Q: The target is a LexA repressor DNA-binding domain-containing protein from Hungatella: MKERHKQIRDYIVQYTIAHGWPPSVREIGEGVGLESTSSVHLHLKQMADAGIIKMVPGQPRCITVPELVIEWKGDQENV

The starting antibody Fv is: VH: EVTLKESGPALVKPTQTLTLTCTFSGFSLSNSGRQLGWIRQPPGKALEWLANILWNDDKYYNPSLKNRLTISKDTSKNQVVLTMTNMDPVDTATYYCARVLNGTYDVWGQGTMVTVSS VL: DIQMTQSPSSLSASVGDRVTITCLASEDIVVLLAWYQQKPGKAPKLLIYAANLLHSGVPSRFSGSGSGTDYTLTISSLQPEDFATYYCQQFYTKERTFGGGTKVEIK

Here is the predicted structure of the unmutated complex.
Amino acid sequence: MKERHKQIRDYIVQYTIAHGWPPSVREIGEGVGLESTSSVHLHLKQMADAGIIKMVPGQPRCITVPELVIEWKGDQENV
Amino acid sequence: EVTLKESGPALVKPTQTLTLTCTFSGFSLSNSGRQLGWIRQPPGKALEWLANILWNDDKYYNPSLKNRLTISKDTSKNQVVLTMTNMDPVDTATYYCARVLNGTYDVWGQGTMVTVSS
Amino acid sequence: DIQMTQSPSSLSASVGDRVTITCLASEDIVVLLAWYQQKPGKAPKLLIYAANLLHSGVPSRFSGSGSGTDYTLTISSLQPEDFATYYCQQFYTKERTFGGGTKVEIK
């Protein structure tokens, strides 16, 4: 796995755990030091194709790590 | 305030079945997203995870012990019960129940010491 | 299952020292790691979750870092109340695994 993809994945996980919802694409870029949202989208597509994340195209905050989605829905106090 | 308390026998003979009850307050295990787990610690040794139970009644067990463990809940009584069969002196430990929050154990009971000896 | 290797198993330190404890996972656990503090005769207390997020009420001298298989707990300036045993624990799988523990003793 690419080092950049690890950074993005770890950021999504930590952000989601801290906030209770996933980061936006812009927040991911800021969190991992990518200036261009086009670069972030390219990485996210590669990661989704590899099964590292799931995402709904065109929907904000719909980028999830598969293992985290199941556990966090079960662990969150906001239900 | 969330609290948990373990109860059960302090002494068990080898081959007997251990039954432990966790009674909790300050949250409901019937609400979506809630889980509770059991962890043990032999004297002077590391923590060992035993089992978790979820609000939807999904259950996960330590693979090395799964044939000996049964976890169940009674949400109307705010209780979770752990049963461990065929006890052996190596199972002597403090047994804890703990609540899961954000994937981790954020609130623990005080623990109950169980000694297994002839 | 995922094995967690914690080092050192024990250490001696003085008040004010910077203390570093490591935890190695047998595979990538995606920052899904917690740190607990346990004093003799007491239940463990959660310190850090998701590798670097402080649990509510935990003093800021505690910090966590790491990614992949390698994780670290740091106490920036050791206090008398920090002499305890520390455990890491992965929650990447439904089947949890704890490290073997690190006992921090007063020098």
């Amino acid at each position: 796995m690419k080092e950049r993809h690890k950074q993005i994945r770890d950021y999504i996980v930590q952000y989601t755990i801290a906030h209770g919802w996933p980061p936006s694409v812009r927040e991911i870029g800021e969190g991992v030091g990518l200036e261009s949202t086009s670069s972030v989208h390219l990485h996210l597509k590669q990661m989704a194709d590899a099964g590292i994340i799931k995402m709904v195209p065109g929907q904000p905050r719909c980028i999830t790590v598969p293992e985290l989605v199941i556990e966090w829905k079960g662990d969150q106090e906001n239900v | 305030e969330v609290t948990l308390k373990e109860s059960g026998p302090a002494l068990v003979k080898p081959t007997q079945t251990l039954t432990l009850t966790c009674t909790f307050s300050g949250f409901s295990l019937s609400n979506s997203g809630r889980q509770l787990g059991w962890i043990r610690q032999p004297p002077g040794k590391a923590l060992e995870w035993l089992a978790n139970i979820l609000w939807n009644d999904d259950k996960y067990y330590n693979p090395s012990l799964k044939n000996r463990l049964t976890i169940s809940k009674d949400t109307s009584k705010n209780q979770v019960v752990l049963t461990m069969t065929n006890m052996d002196p190596v199972d002597t430990a403090t047994y804890y129940c703990a609540r899961v929050l954000n994937g981790t154990y954020d609130v623990w009971g005080q623990g109950t010491m169980v000694t297994v000896s002839s | 299952d995922i094995q967690m290797t914690q080092s050192p198993s024990s250490l001696s330190a003085s008040v004010g020292d910077r203390v570093t404890i490591t935890c190695l996972a047998s595979e990538d656990i995606v920052v899904l790691l917690a740190w607990y503090q346990q004093k003799p005769g007491k239940a463990p207390k959660l310190l850090i979750y998701a590798a670097n997020l402080l649990h509510s009420g935990v003093p800021s001298r505690f910090s966590g870092s790491g990614s992949g298989t390698d994780y670290t707990l740091t106490i920036s300036s050791l206090q008398p109340e920090d002499f305890a045993t520390y455990y890491c624990q992965q929650f990447y799988t439904k089947e949890r695994t704890f490290g073997g523990g690190t006992k921090v003793e007063i020098k």

A: The structures and binding effects discussed here, however plausible, are computed rather than measured.

Q: I'll mark the antibody's chains H: and L:, leave target residues unprefixed, and number each chain sequentially. I only have budget for edits that improve binding. Does L:V30→N qualify?

A: It doesn't; predicted binding drops sharply. The CDR-L1 valine rests against R9, while the asparagine variant has no reliable pose. A polar amide may be a poor partner for arginine's hydrocarbon stem.

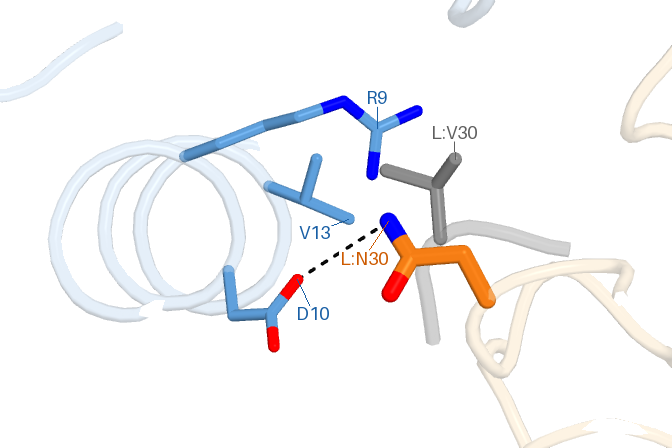
L:V30→N near R9, D10 and V13, with the old side chain gray, the new one orange and target residues blue. Each close-up shows one of several predicted models, with close polar atoms joined by dashes; the text follows the consensus of the predictions, so the two can differ.

Q: Is H:G33→R with L:V30→Q predicted to bind more strongly?

A: No, more weakly. Beforehand, H:G33 grazes K73 and L:V30 leans on R9; afterwards, the binder's placement is uncertain. Another amide at L:30 may hurt, but the edits can't be separated.

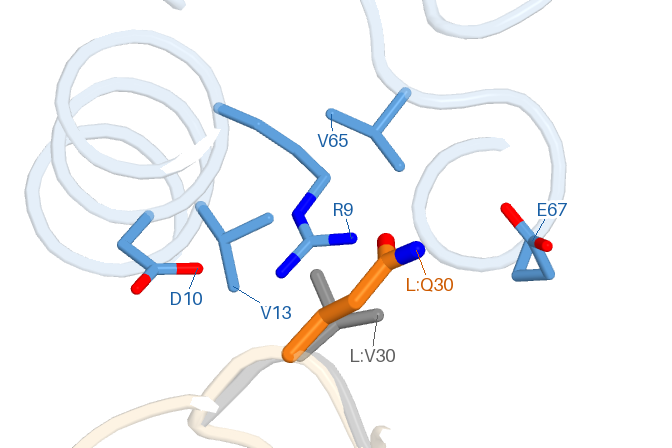
L:V30→Q, overlaid on the earlier pose, near R9, V13 and E67.

Q: Does H:G103→S with L:V30→H represent an improvement?

A: No, a large predicted regression. H:G103, in CDR-H3, starts out just brushing E71, and L:V30 loses its nonpolar side chain beside R9 again. Without a trustworthy pose, the new contacts are unknown.

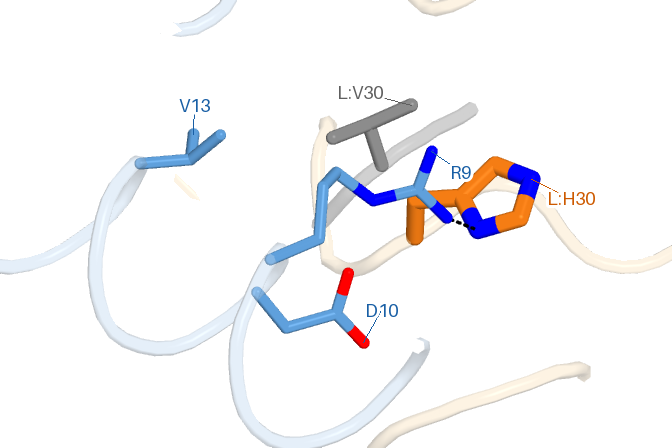
L:V30→H beside R9, D10 and V13.

Q: Does H:Q35→R with L:V31→H earn a place in my budget?

A: It doesn't; computed binding falls steeply, and no dependable pose emerges. H:Q35 has no lasting target contact, whereas L:V31 nestles against D10, V13 and Q14 on a target helix. Histidine may be too bulky there, though the arginine could also contribute.

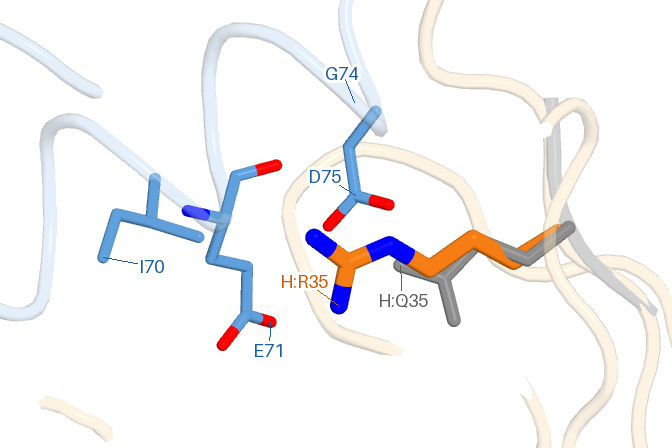
H:Q35→R, overlaid on the earlier pose, near I70, E71, G74 and D75.

Q: Is L:N52→D expected to bind more strongly?

A: No, it is expected to bind more weakly. This CDR-L2 asparagine hydrogen-bonds to Q14. Aspartate adds a charge and removes the side chain's hydrogen-bond donor, which may matter, but the variant's pose is too uncertain to tell.

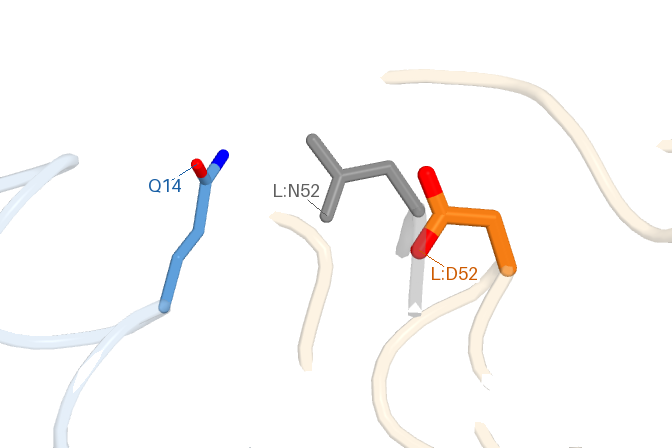
L:N52→D beside Q14.

Q: Is H:W55→H with L:L32→G an improvement?

A: No, a predicted regression, with no convincing pose. H:W55 makes no consistent contact at this stage, but L:L32 lies against V13. Glycine has no side chain to cover that valine, a plausible cost.

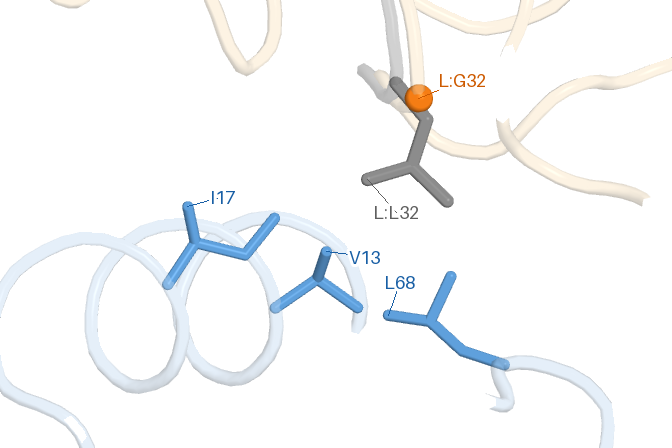
L:L32→G near V13, I17 and L68.

Q: Does H:G103→N with L:V31→R qualify for the budget?

A: It doesn't; modelled binding is far weaker, and the complex can't be placed reliably. The glycine only skims E71, while the valine touches three helix residues. Arginine might seem a match for D10, but its length may not fit. The starting sequence remains the working design.

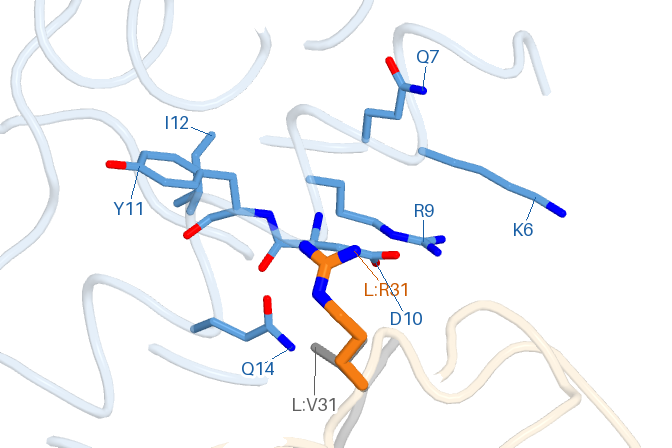
L:V31→R, overlaid on the earlier pose, near R9, D10 and Q14.

Q: Is H:S32→R with H:G103→L predicted to bind more strongly?

A: Yes, much more strongly, and this becomes the working design. The pose shifts, and H:32 trades faint contacts with K73, G74 and Q76 for faint ones with V69 and W72. H:L103 now presses against L68 and E71, where glycine hardly reached E71. That added packing is a likely reason, although neither edit is tested alone.

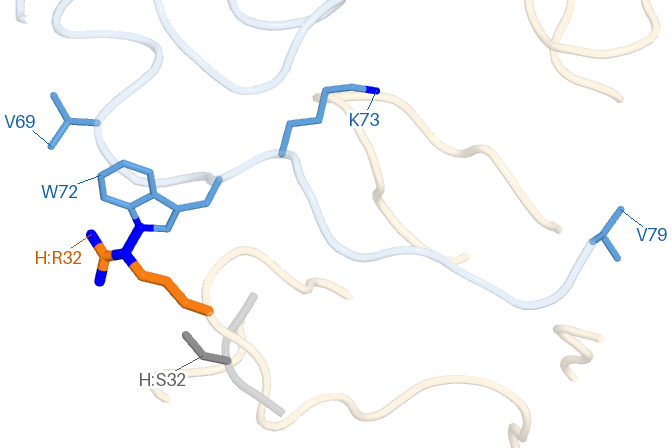
H:S32→R near V69, W72, K73 and V79.

Q: Does L:L32→F improve on that?

A: No, it is a predicted regression. Leucine touches V13; phenylalanine also reaches I17, E67 and L68. The binder shifts, gaining contacts with Q14 and D10 but losing L:L53's packing against A18 and L:Y92's hydrogen bond to E67. The larger ring may displace its neighbours.

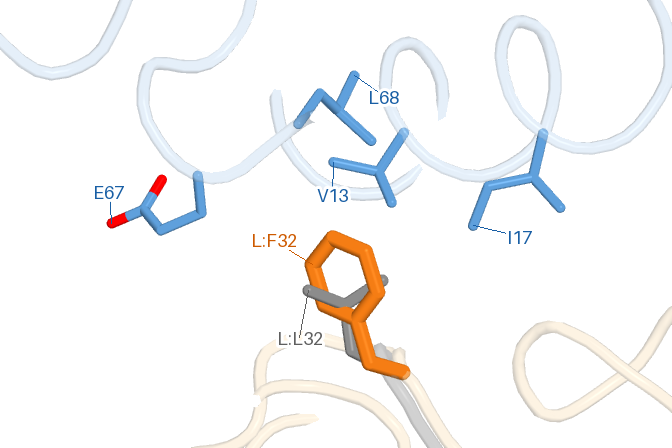
L:L32→F among V13, I17, E67 and L68.

Q: Is H:W55→S with L:L53→I worth my budget?

A: It isn't; predicted binding is flat, so neither edit is kept. H:55 loses a glancing contact with I70, and L:53 keeps A18 but leaves I17. The pose moves, and the salt bridges from H:R34 and H:R99 to E77 disappear, suggesting they are dispensable.

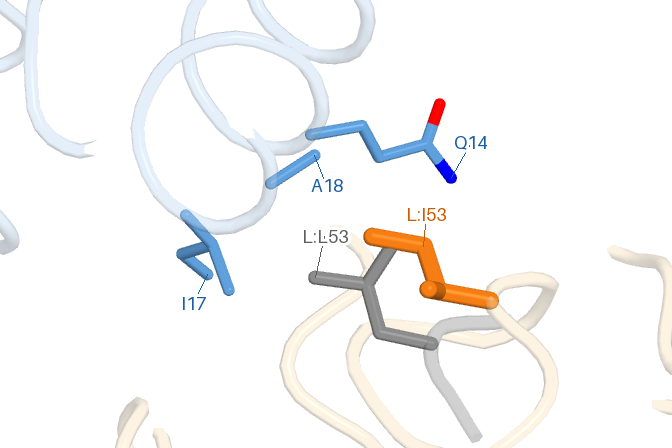
L:L53→I near Q14, I17 and A18.

Q: Is H:G26→R with H:R99→N predicted to bind more tightly?

A: No, it appears comparable, and the working design stays. H:26 loses its faint touch on E77, H:99 loses its salt bridge there, and the shifted pose lacks L:Y92's hydrogen bond to E67. Again, pairing with E77 seems to count for little.

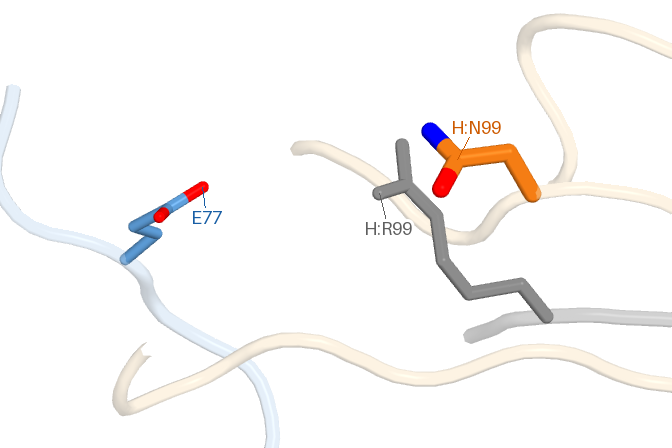
H:R99→N beside E77.

Q: Does H:L101→K with L:V30→I represent an improvement?

A: Yes, a predicted improvement, and both edits carry forward. H:L101 has no stable contact, whereas lysine lies against V79 and hydrogen-bonds to its backbone. L:I30 keeps R9 and adds E67, staying nonpolar and branched, unlike the earlier replacements there. Either gain might outweigh losing both E77 salt bridges and H:N102's contact with I17.

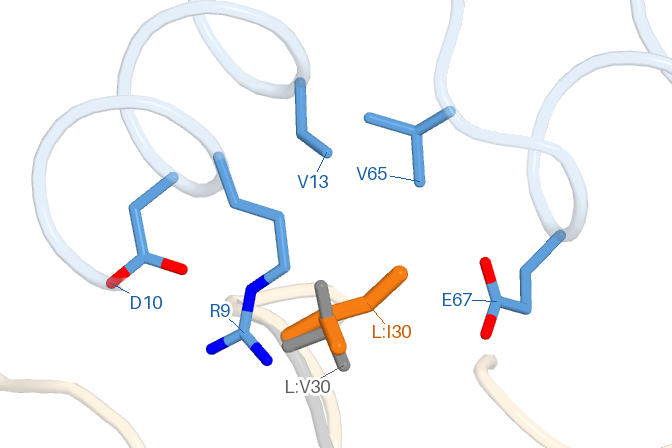
L:V30→I near R9, V13, V65 and E67.

Q: Does H:L103→I make the budget?

A: It doesn't; computed binding goes down. Leucine sits against L68, while isoleucine meets I17 and W72, and H:K101 gains a hydrogen bond to N78's backbone. Those contacts don't clearly explain the loss; branching nearer the backbone may suit this loop less well.

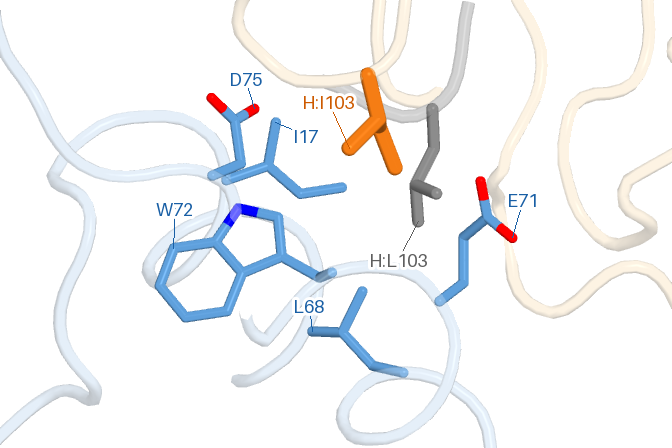
H:L103→I near I17, L68, E71 and W72.

Q: Is L:V31→L predicted to bind more strongly?

A: No, far more weakly. Leucine keeps D10 and Q14 but loses V13, while H:L103 picks up V69. This step isolates L:31 and suggests that compact valine fits the helix in a way larger side chains don't, consistent with the histidine and arginine variants.

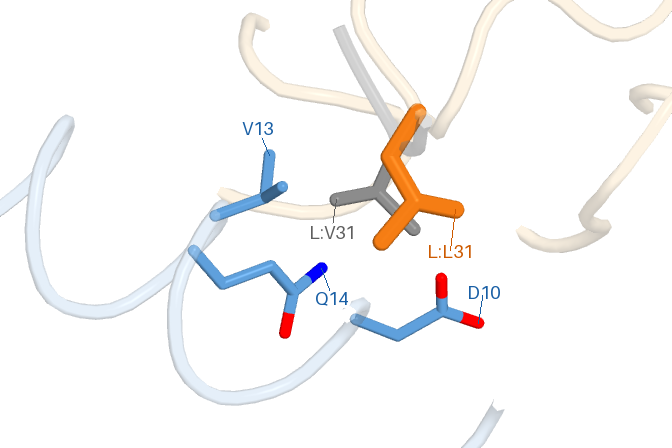
L:V31→L beside D10, V13 and Q14.

Q: Is L:Y92→R an improvement?

A: No; predicted binding is neither better nor worse, so tyrosine stays. Both side chains rest against E67 from CDR-L3, and arginine adds a salt bridge. The cost of stripping water from the charges may cancel their attraction.

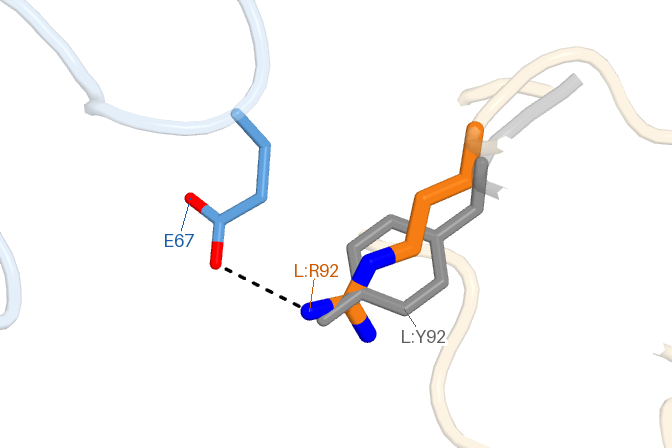
L:Y92→R beside E67.

Q: Does L:A50→L with L:Y92→H qualify for the budget?

A: It doesn't; modelled binding falls a long way. L:50 keeps its backbone hydrogen bond to Q14 and its contact with I17, and adds packing against Q14. Although H:L103 gains I17, L:Y49 loses it and L:L53 loses A18, so leucine may crowd the helix. Histidine scarcely reaches E67 and could share the blame.

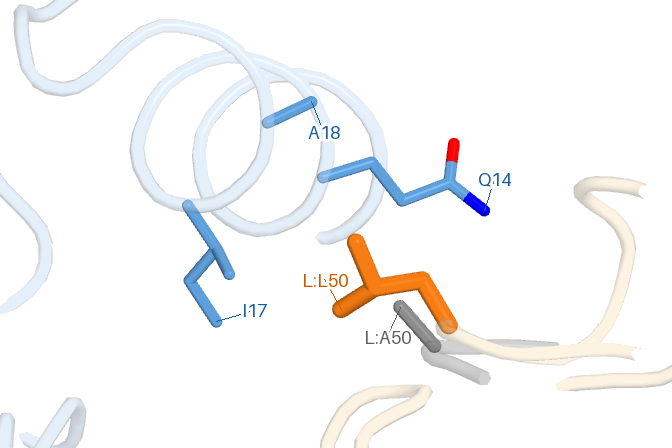
L:A50→L near Q14, I17 and A18.

Q: Is H:T104→V predicted to bind more strongly?

A: Yes, it appears to, and it joins the working design. Neither residue touches the target consistently, but H:R32 gains packing and a salt bridge with E71, and L:F91 gains contact with I17. Replacing a hydroxyl with a methyl may help indirectly by changing how CDR-H3 sits.

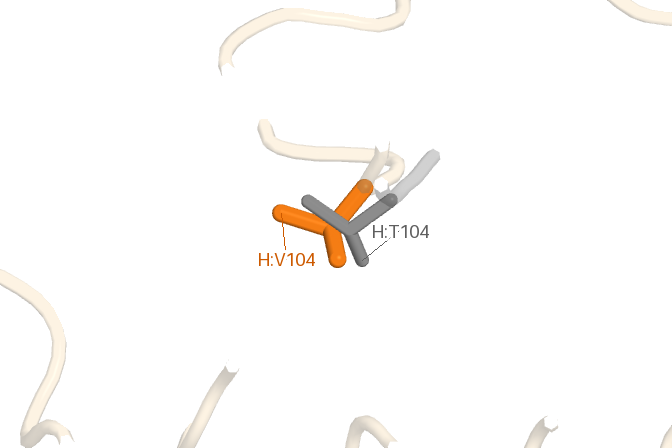
H:T104→V, with no target residue close enough to be drawn.

Q: Which design comes out best overall?

A: The one carrying H:S32→R, H:L101→K, H:G103→L, H:T104→V and L:V30→I. It is predicted to bind far better than the start, with a confidently modelled interface.

Its sequence is: VH: EVTLKESGPALVKPTQTLTLTCTFSGFSLSNRGRQLGWIRQPPGKALEWLANILWNDDKYYNPSLKNRLTISKDTSKNQVVLTMTNMDPVDTATYYCARVKNLVYDVWGQGTMVTVSS VL: DIQMTQSPSSLSASVGDRVTITCLASEDIIVLLAWYQQKPGKAPKLLIYAANLLHSGVPSRFSGSGSGTDYTLTISSLQPEDFATYYCQQFYTKERTFGGGTKVEIK

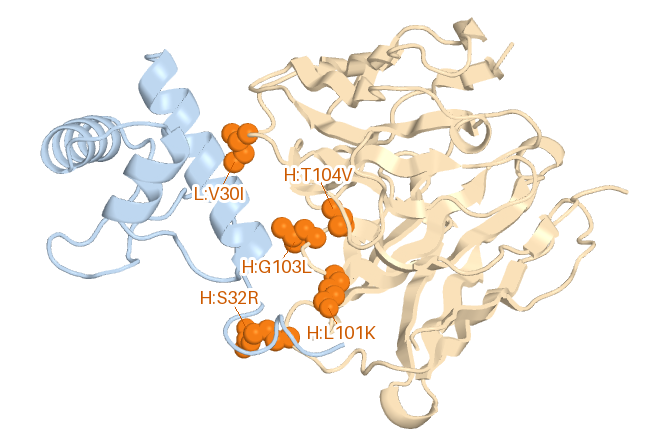
The final complex, with the target pale blue, the binder pale orange and side chains that differ from the start as orange spheres.

Q: What does this target want from a binder?

A: The predictions favor a closely fitted, mostly nonpolar light-chain surface along the helix from R9 to A18. That means L:I30 on R9, compact L:V31 against D10, V13 and Q14, L:L32 on V13, and L:L53 on A18, with small L:A50 and aromatic L:Y49 and L:F91 around I17. Polar partners complete the patch: L:D28 pairs with R9, while L:N52 and L:S67 hydrogen-bond to Q14 and D10, respectively.

Along the target's loops, they favor leucine at H:103, which ends up against W72, and basic residues at H:32, for E71, and H:101, for the backbone near N78, though each arrives with a second edit. Valine is preferred to threonine at H:104. H:W55 meets E71, H:F27 and H:R34 meet V79, and either tyrosine or arginine at L:92 serves against E67.

The predictions disfavor enlarging L:31, phenylalanine at L:32, aspartate at L:52 and isoleucine at H:103. Polar residues at L:30 also fare poorly, as do glycine at L:32 and leucine at L:50, though those last two appear only in paired edits. Overall, a close fit seems to matter more than extra bulk or another salt bridge.